Designing a minibinder against a DUF4440 protein

The target is a DUF4440 domain-containing protein from Nitrosomonadales: MRLISVIWAYFYQVWANSELIQLNNPLGGILLGYEPIANLYKGIFAGSASVWVALSDIVEFQTDNMVVFAGRETGEFTKGETTVSLAIRTSRIVQWFGADIGWKQTHHHGSIDDPKLLAEYQQAVRGN

The starting binder has 70 residues: QILRFSPTEEGFKEFLEEAAKLLEEYIRRFEEASKSRDREGLRGFLEAFRGFSEIMREIAEYERALRRSR

Computed backbone of the complex, before any changes:
């Protein structure tokens, strides 16, 4: 059994294998392209932290070949003995790449508009 | 469901093996659903995402219970 390889397979299934993909992390920064985004996930999988989020209040903006899932991602971040609640406003853009590839995500934007929660999350990630 | 184990190191290893099997199943459902262009494919995509997220939540809860039992 290998949970890490399964989570990595999840990454490959969700994200488009494309240079025109982007991740805007609620902690800051903009990652453009496949390798920077994959490297972020690699760091998470190799670290001692865990994170899960669930979608809620999702509105779908759909055209023939593109949908934006926009709403909330709520969950938890855990590192060591510290657990922080996450409340993120999110948009995920998913595009159609034809029948062989299917729907793949090309963009994920998350923001935390509660400054106290954002500060707690920043501090938990740093381990302070 | 899969979180009926006692919070021990051995129970956690067994739980992780079962969780990985379920996650592999949700990934396969992701792949199958994502290749349908219509609303059924998009709904399947969201359902697979939610199932994956639920299992990840259960892993986090088990780990927390394990830490409390030490």
């Amino acid at each position: 059994m290998r949970l890490i390889s399964v989570i990595w397979a999840y990454f490959y299934q969700v994200w488009a294998n494309s240079e025109l993909i982007q991740l805007n992390n609620p902690l800051g920064g903009i990652l453009l392209g496949y390798e920077p985004i994959a490297n972020l996930y690699k760091g998470i999988f190799a670290g001692s932290a865990s994170v899960w989020v669930a979608l809620s209040d999702i509105v779908e903006f759909q055209t023939d070949n593109m949908v934006v899932f926009a709403g909330r991602e709520t969950g938890e971040f855990t590192k060591g003995e510290t657990t922080v609640s996450l409340a993120i406003r999110t948009s995920r853009i998913v595009q159609w790449f034809g029948a062989d590839i299917g729907w793949k995500q090309t963009h994920h934007h998350g923001s935390i508009d509660d400054p106290k929660l954002l500060a707690e999350y920043q501090q938990a990630v740093r381990g302070n | 469901q899969i979180l009926r184990f006692s919070p021990t190191e051995e129970g956690f290893k067994e739980f992780l093996e079962e969780a990985a099997k379920l996650l592999e199943e949700y990934i396969r459902r992701f792949e199958e659903a994502s290749k349908s262009r219509d609303r059924e494919g998009l709904r399947g995509f969201l359902e697979a995402f939610r199932g994956f997220s639920e299992i990840m939540r259960e892993i986090a809860e088990y780990e927390r219970a394990l830490r409390r039992s030490r």

The site combines a target helix bearing Val6, Tyr10 and Gln13, strands bearing Leu55, Phe69, Arg92, Val94 and Trp103, and nearby loops. The binder meets it with two helices and their connecting loop. All structures are computed, and every verdict on binding is a prediction from a modelled interface, not a measurement. Each trial mutates the best binder so far, called the incumbent.

1. Is serine 53 to isoleucine a favourable mutation for binding? No, the prediction is unfavourable. Ser53, in the binder's second helix, hydrogen bonds to the backbone of the target's Val53. Isoleucine rests against the target's Ala54 but has no hydroxyl, and the new packing apparently fails to repay the lost bond. The starting design remains the incumbent.

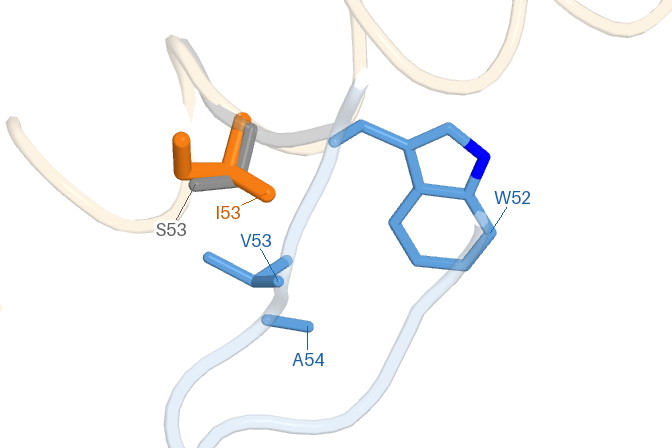
Serine 53 to isoleucine beside target Trp52, Val53 and Ala54, with the old side chain gray, the new one orange and the target's residues blue. These views use one predicted model apiece and draw its polar contacts as dashes; the text follows the consensus of the predictions, so the two can differ.

2. Is binding preserved with glutamate 24 to leucine, phenylalanine 45 to tyrosine and phenylalanine 49 to glycine? It is predicted to be preserved and improved. In the first helix, Leu24 keeps the contact with target Val6 and adds Met1, both greasy partners suited to leucine. In the second, Tyr45 keeps target Val94 and adds Phe69. Gly49 gives up the old ring's packing on target Tyr10, Leu55 and Arg92, while the binder's Ser53 now rests on target Ala54. No single mutation can claim the gain, and all three carry forward.

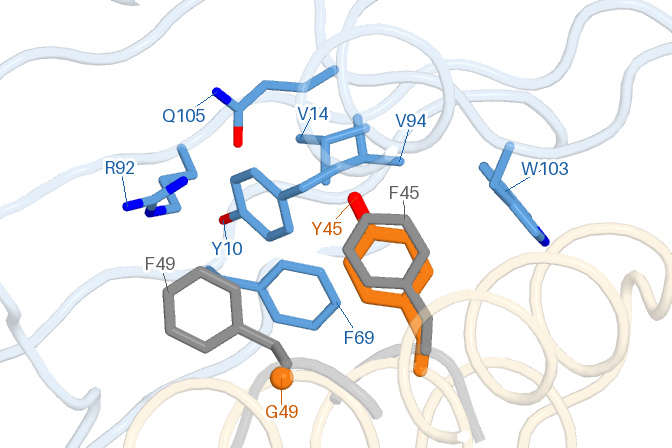
Phenylalanine 45 to tyrosine and phenylalanine 49 to glycine among target Tyr10, Phe69, Arg92 and Val94.

3. Is the alanine 48 to leucine variant worse at binding than the incumbent? No, it is predicted to be better. Ala48, in the second helix, has no lasting contact, whereas leucine reaches the target's Tyr10. Covering that aromatic ring plausibly helps. The binder's Tyr45 also gains a hydrogen bond to target Gln105, although the first helix loses some contact with target Val6, Tyr10 and Gln13. Leu48 joins the incumbent.

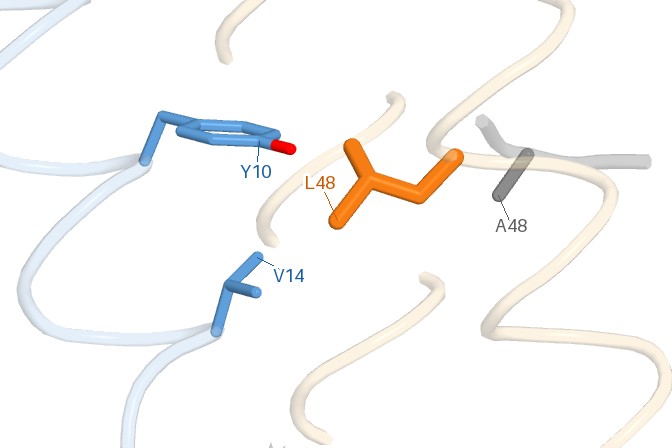
Alanine 48 to leucine beside target Tyr10 and Val14.

4. Do lysine 21 to arginine, lysine 35 to leucine and serine 69 to alanine together favour binding? The prediction is neutral, neither helpful nor harmful. Binder positions 21 and 69 have no steady hold on the target before or after. At the end of the first helix, Lys35 lies against target Asp100 and Ile101, while leucine touches only Ile101. None of the mutations is kept.

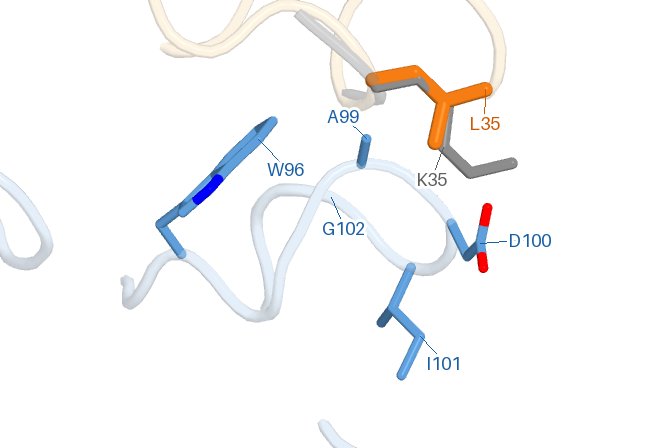
Lysine 35 to leucine near target Asp100 and Ile101.

5. Does binding survive lysine 35 to leucine on its own? Yes, it is predicted to be essentially preserved. Again the contact with target Asp100 goes and the one with Ile101 stays. Lysine's carbon chain may be doing a job that leucine does equally well, with the charge adding little. The incumbent stands.

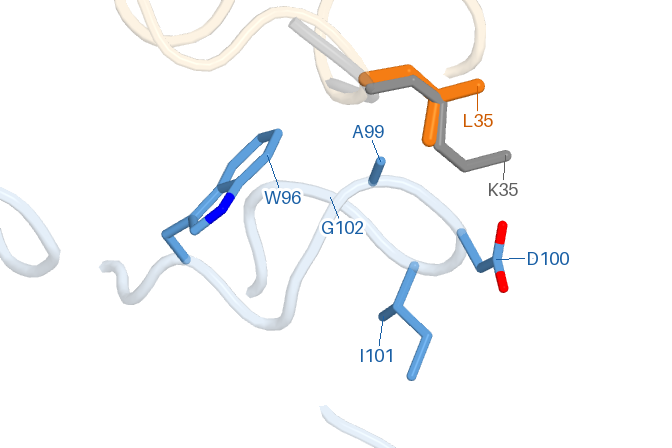
Lysine 35 to leucine beside the target's Ala99, Asp100, Ile101 and Gly102.

6. Is a variant with phenylalanine 30 to leucine, arginine 37 to glutamine and isoleucine 59 to leucine a worse binder? Yes, it is predicted to be far worse. Leu30 still meets target Gln13. In the binder's loop, Gln37 stays on target Trp96 but trades a hydrogen bond to Asn65 for one to the backbone of Asp64. Leu59 only grazes target Leu3, where isoleucine sits snugly, and the binder's Leu48 leaves target Tyr10. Looser hydrophobic packing may contribute, but the blame cannot be divided. All three are discarded.

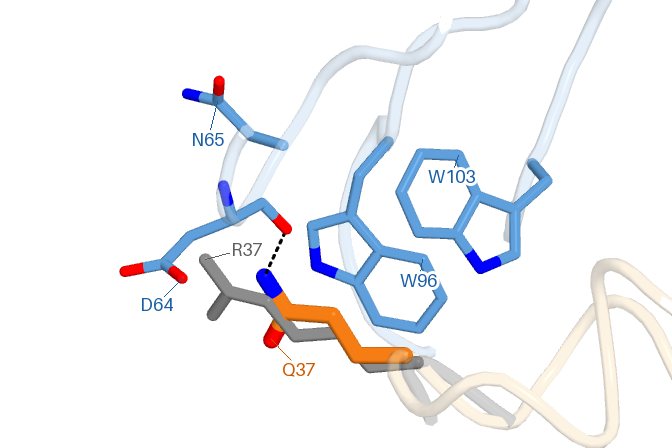
Arginine 37 to glutamine near target Asp64, Asn65 and Trp96.

7. Are lysine 35 to proline, tyrosine 45 to leucine and arginine 57 to tyrosine favourable together? No, they are predicted to be strongly unfavourable. Pro35 slips off target Asp100 and Ile101, and the binder's neighbouring Ser34 and Ser36 lose their backbone hydrogen bonds to target Trp103, perhaps because proline constrains the turn. Leu45 finds target Val14 and Trp103 and keeps Val94, but loses Phe69 and the bond to Gln105. Tyr57 lies on target Trp52, as arginine does. The incumbent is unchanged.

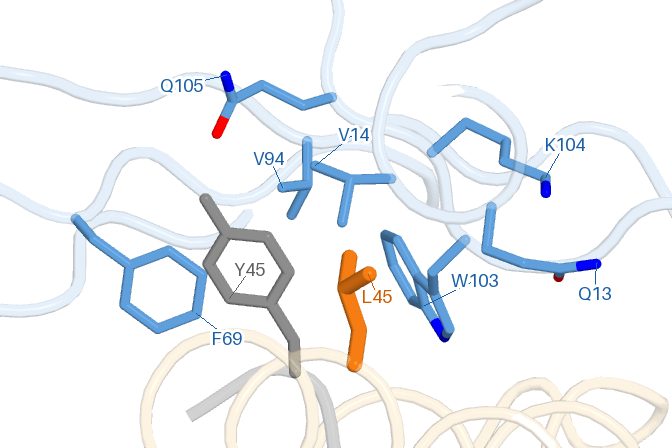
Tyrosine 45 to leucine among target Val14, Phe69, Val94, Trp103 and Gln105.

8. Is binding preserved in the leucine 23 to serine variant? No, predicted binding is reduced. Leu23, in the first helix, fits against the target's Val6, which the short, polar serine hardly reaches. The lost hydrophobic contact is the likely cost, and leucine stays.

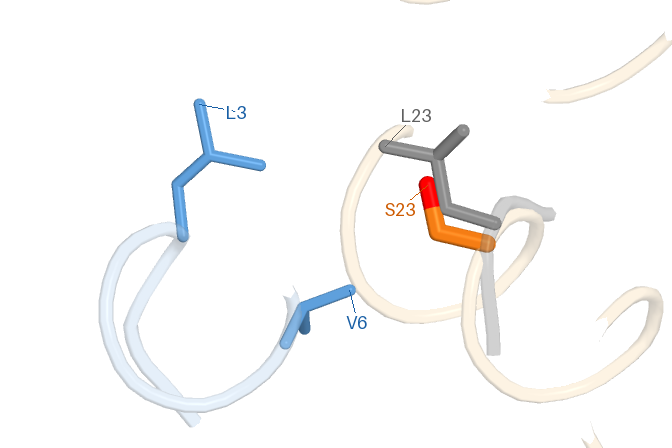
Leucine 23 to serine beside target Leu3 and Val6.

9. Do arginine 37 to isoleucine, tyrosine 45 to glutamine and arginine 57 to proline make a poorer binder than the incumbent? Yes, a far poorer one is predicted. Ile37 retains target Trp96 but cannot hydrogen bond to Asn65. Gln45 abandons target Phe69, Val94 and Gln105, and the whole binder shifts. Pro57 still touches target Trp52, but proline tends to kink a helix. Either that or the missing aromatic ring could explain the drop, and the set is rejected.

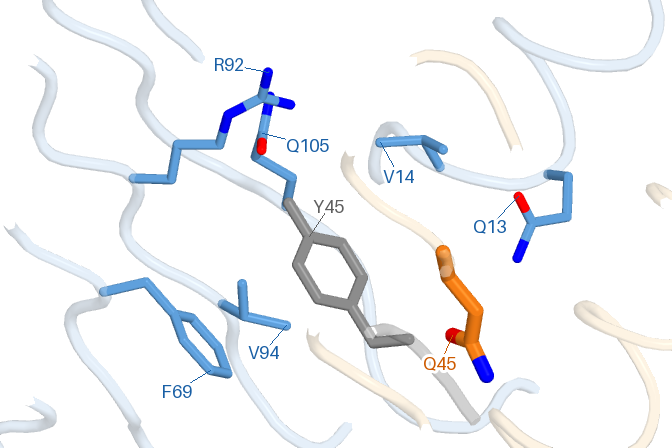
Tyrosine 45 to glutamine near target Gln13, Val14, Phe69, Val94 and Gln105.

10. Is it favourable to combine serine 36 to lysine, phenylalanine 52 to isoleucine and serine 53 to tryptophan? No, the prediction is markedly unfavourable. Lys36 keeps the backbone bond to target Trp103. The binder's Phe52 spans target Val6, Ile7 and Tyr10, whereas isoleucine reaches only Tyr10. The new tryptophan meets target Tyr10, Trp52 and Val53 and may crowd the interface, since the binder's Leu48 loses target Tyr10 and its Tyr45 loses the bond to Gln105. Nothing carries forward.

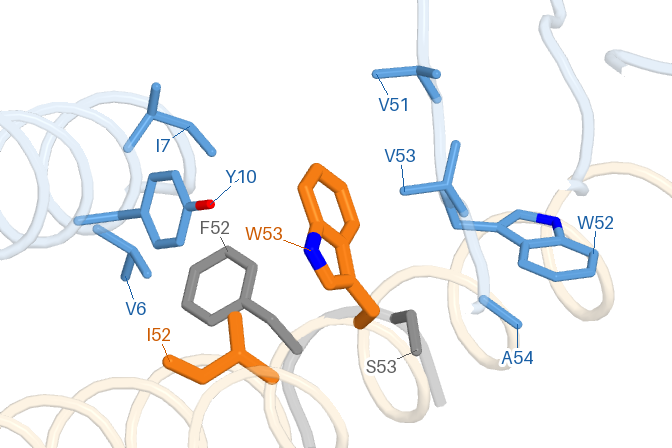
Serine 53 to tryptophan and phenylalanine 52 to isoleucine near target Val6, Ile7, Tyr10, Trp52 and Val53.

11. Does binding hold with alanine 20 to valine, arginine 57 to lysine and arginine 64 to serine? Yes, it is predicted to be essentially preserved. Val20 adds target Val6 to its contact with Met1, and Lys57 still lies on target Trp52. Ser64 forfeits the salt bridge to target Glu76. Either that bridge is worth little or the added packing offsets its loss. The incumbent stays.

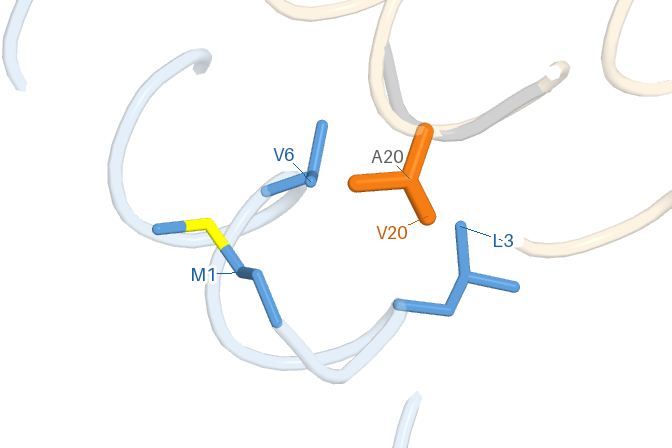
Alanine 20 to valine beside target Met1, Leu3 and Val6.

12. Is the variant with serine 34 to phenylalanine, serine 36 to tyrosine and arginine 39 to histidine worse at binding? Yes, it is predicted to be worse. The backbone bonds to target Trp103 survive, and Phe34 touches target Gln13. However, His39 loses the salt bridge to target Glu60, the binder's Phe30 leaves target Gln13, and its Lys35 leaves Asp100 and Ile101. Both the lost charge and added bulk around the turn are plausible causes. The mutations are dropped.

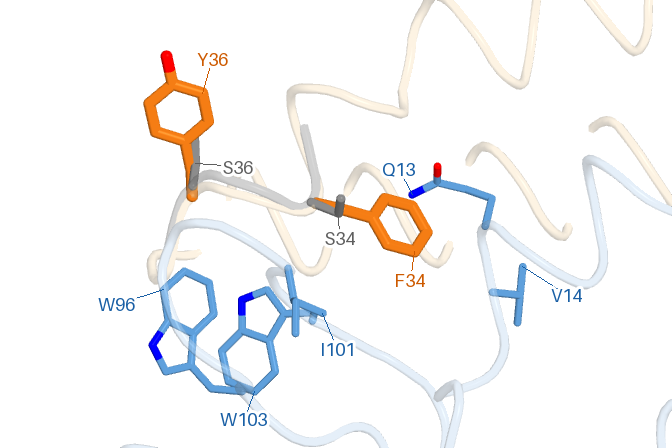
Serine 34 to phenylalanine and serine 36 to tyrosine near target Gln13, Ile101 and Trp103.

13. Is arginine 37 to glycine a favourable change? It is predicted to be neutral. Glycine gives up the hydrogen bond to target Asn65 and merely brushes Trp96 and Trp103. The arginine thus seems dispensable, though glycine's flexibility may compensate in a loop. This suggests that losing its contacts is not the main problem in trials 6 and 9. The incumbent keeps Arg37.

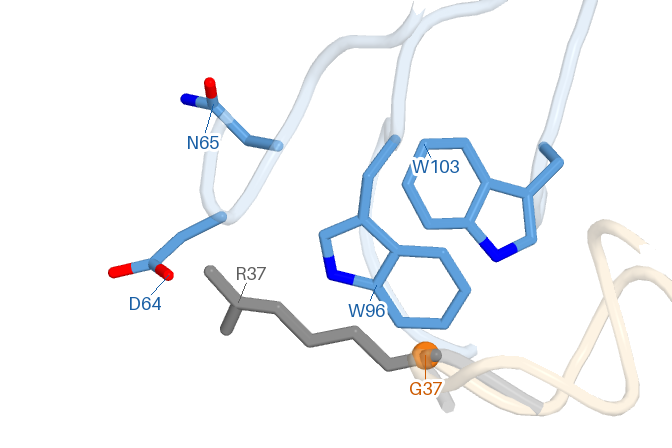
Arginine 37 to glycine near target Asp64, Asn65, Trp96 and Trp103.

14. Is binding preserved with glutamate 31 to alanine? No, it is predicted to fall. Both side chains touch the target's Gln13 from the first helix, so the contacts do not explain the difference. The longer, polar glutamate may simply be a better partner for glutamine, and it stays.

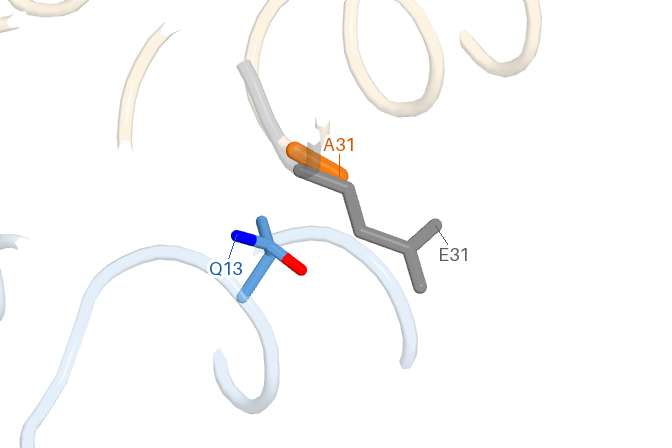
Glutamate 31 to alanine beside target Gln13.

15. Do glutamate 25 to arginine, aspartate 38 to glycine and glycine 49 to glutamine give a worse binder than the incumbent? No, the predicted binding is better. Position 25 stays clear of the target, and position 38 only skims target Trp103 either way. Gln49 fills the space left in trial 2, lying against target Tyr10 and Leu55 and hydrogen bonding to Tyr10 and Arg92. An amide suits these polar groups, making it the likeliest contributor, although this trial does not isolate it. All three are adopted.

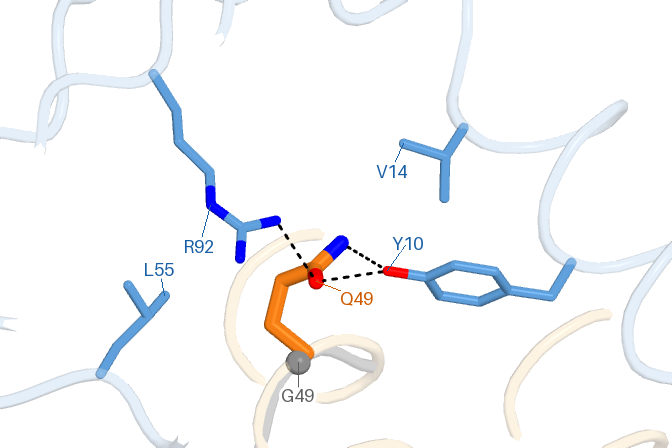
Glycine 49 to glutamine among target Tyr10, Val14, Leu55 and Arg92.

16. Are alanine 20 to tryptophan, leucine 46 to tryptophan and leucine 48 to tryptophan favourable as a group? No, the predicted loss is large. Trp20 exchanges target Met1 and Leu3 for Arg2, Ser5 and Val6. Trp46 adds target Leu55 and Ile58 to Phe69, and Trp48 adds Gln13 and Val14 to Tyr10. Yet the binder's Ile27 comes away from target Val6, Ala9 and Tyr10, suggesting that the big rings wedge the helices apart. The incumbent remains.

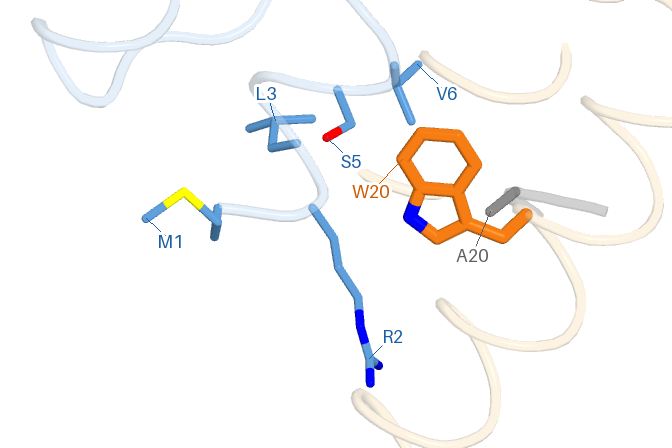
Alanine 20 to tryptophan near target Met1, Arg2, Leu3, Ser5 and Val6.

17. Is binding preserved with glutamine 49 to tyrosine? No, it is predicted to be reduced. Tyrosine keeps target Leu55 and hydrogen bonds to Glu73, but loses the bonds to Tyr10 and Arg92. The binder's Ser53 and Met56 also part from target Ala54 and Ile7, respectively. A flexible amide appears to fit here better than a rigid ring, so Gln49 stays.

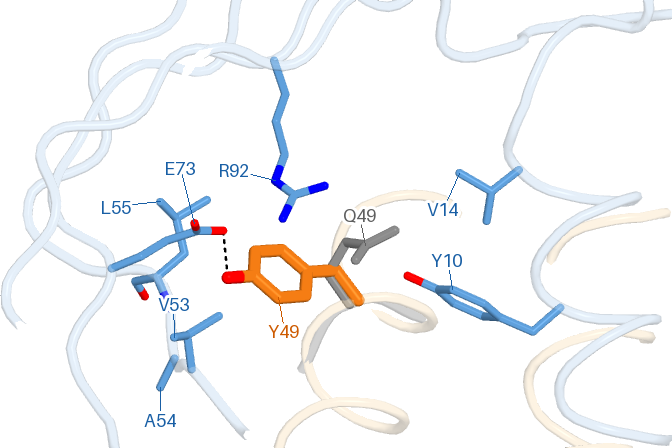
Glutamine 49 to tyrosine near target Tyr10, Leu55, Glu73 and Arg92.

The best design is the incumbent from trial 15, carrying Leu24, Arg25, Gly38, Tyr45, Leu48 and Gln49. It has a confidently modelled interface and is predicted to bind far better than the start: QILRFSPTEEGFKEFLEEAAKLLLRYIRRFEEASKSRGREGLRGYLELQRGFSEIMREIAEYERALRRSR

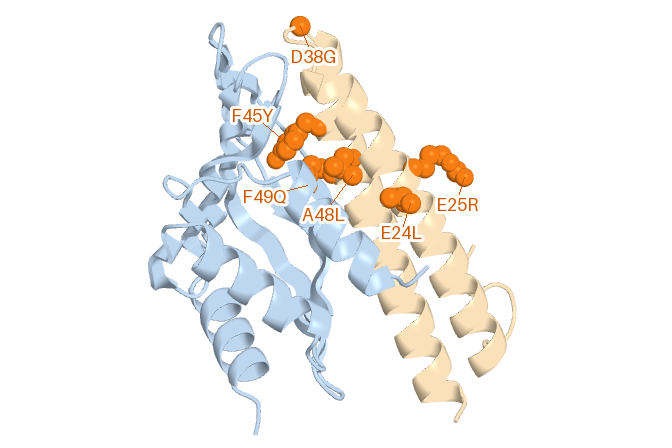
The final complex, with the target pale blue, the binder pale orange and side chains that differ from the start as orange spheres.

For this target, the predictions favour hydrophobic cover along the helix from its Met1 to Tyr10. Single mutations support leucine at binder positions 23 and 48, while Leu24, Ile27, Phe52 and Ile59 complete that surface. They also favour well-placed polar groups: Gln49 between target Tyr10 and Arg92, Glu31 beside target Gln13, and a small serine at binder position 53. With less certainty, they favour an aromatic Tyr45 against target Phe69, Val94 and Gln105, and a turn whose backbone bonds to target Trp103. Binder position 35 tolerates leucine, and 37 tolerates glycine.

The predictions discourage shortening the side chains at binder positions 23 and 31, or putting tyrosine at 49 or isoleucine at 53. Proline in the helices, several tryptophans at once and large rings at the turn also look risky, although each appears only alongside other mutations.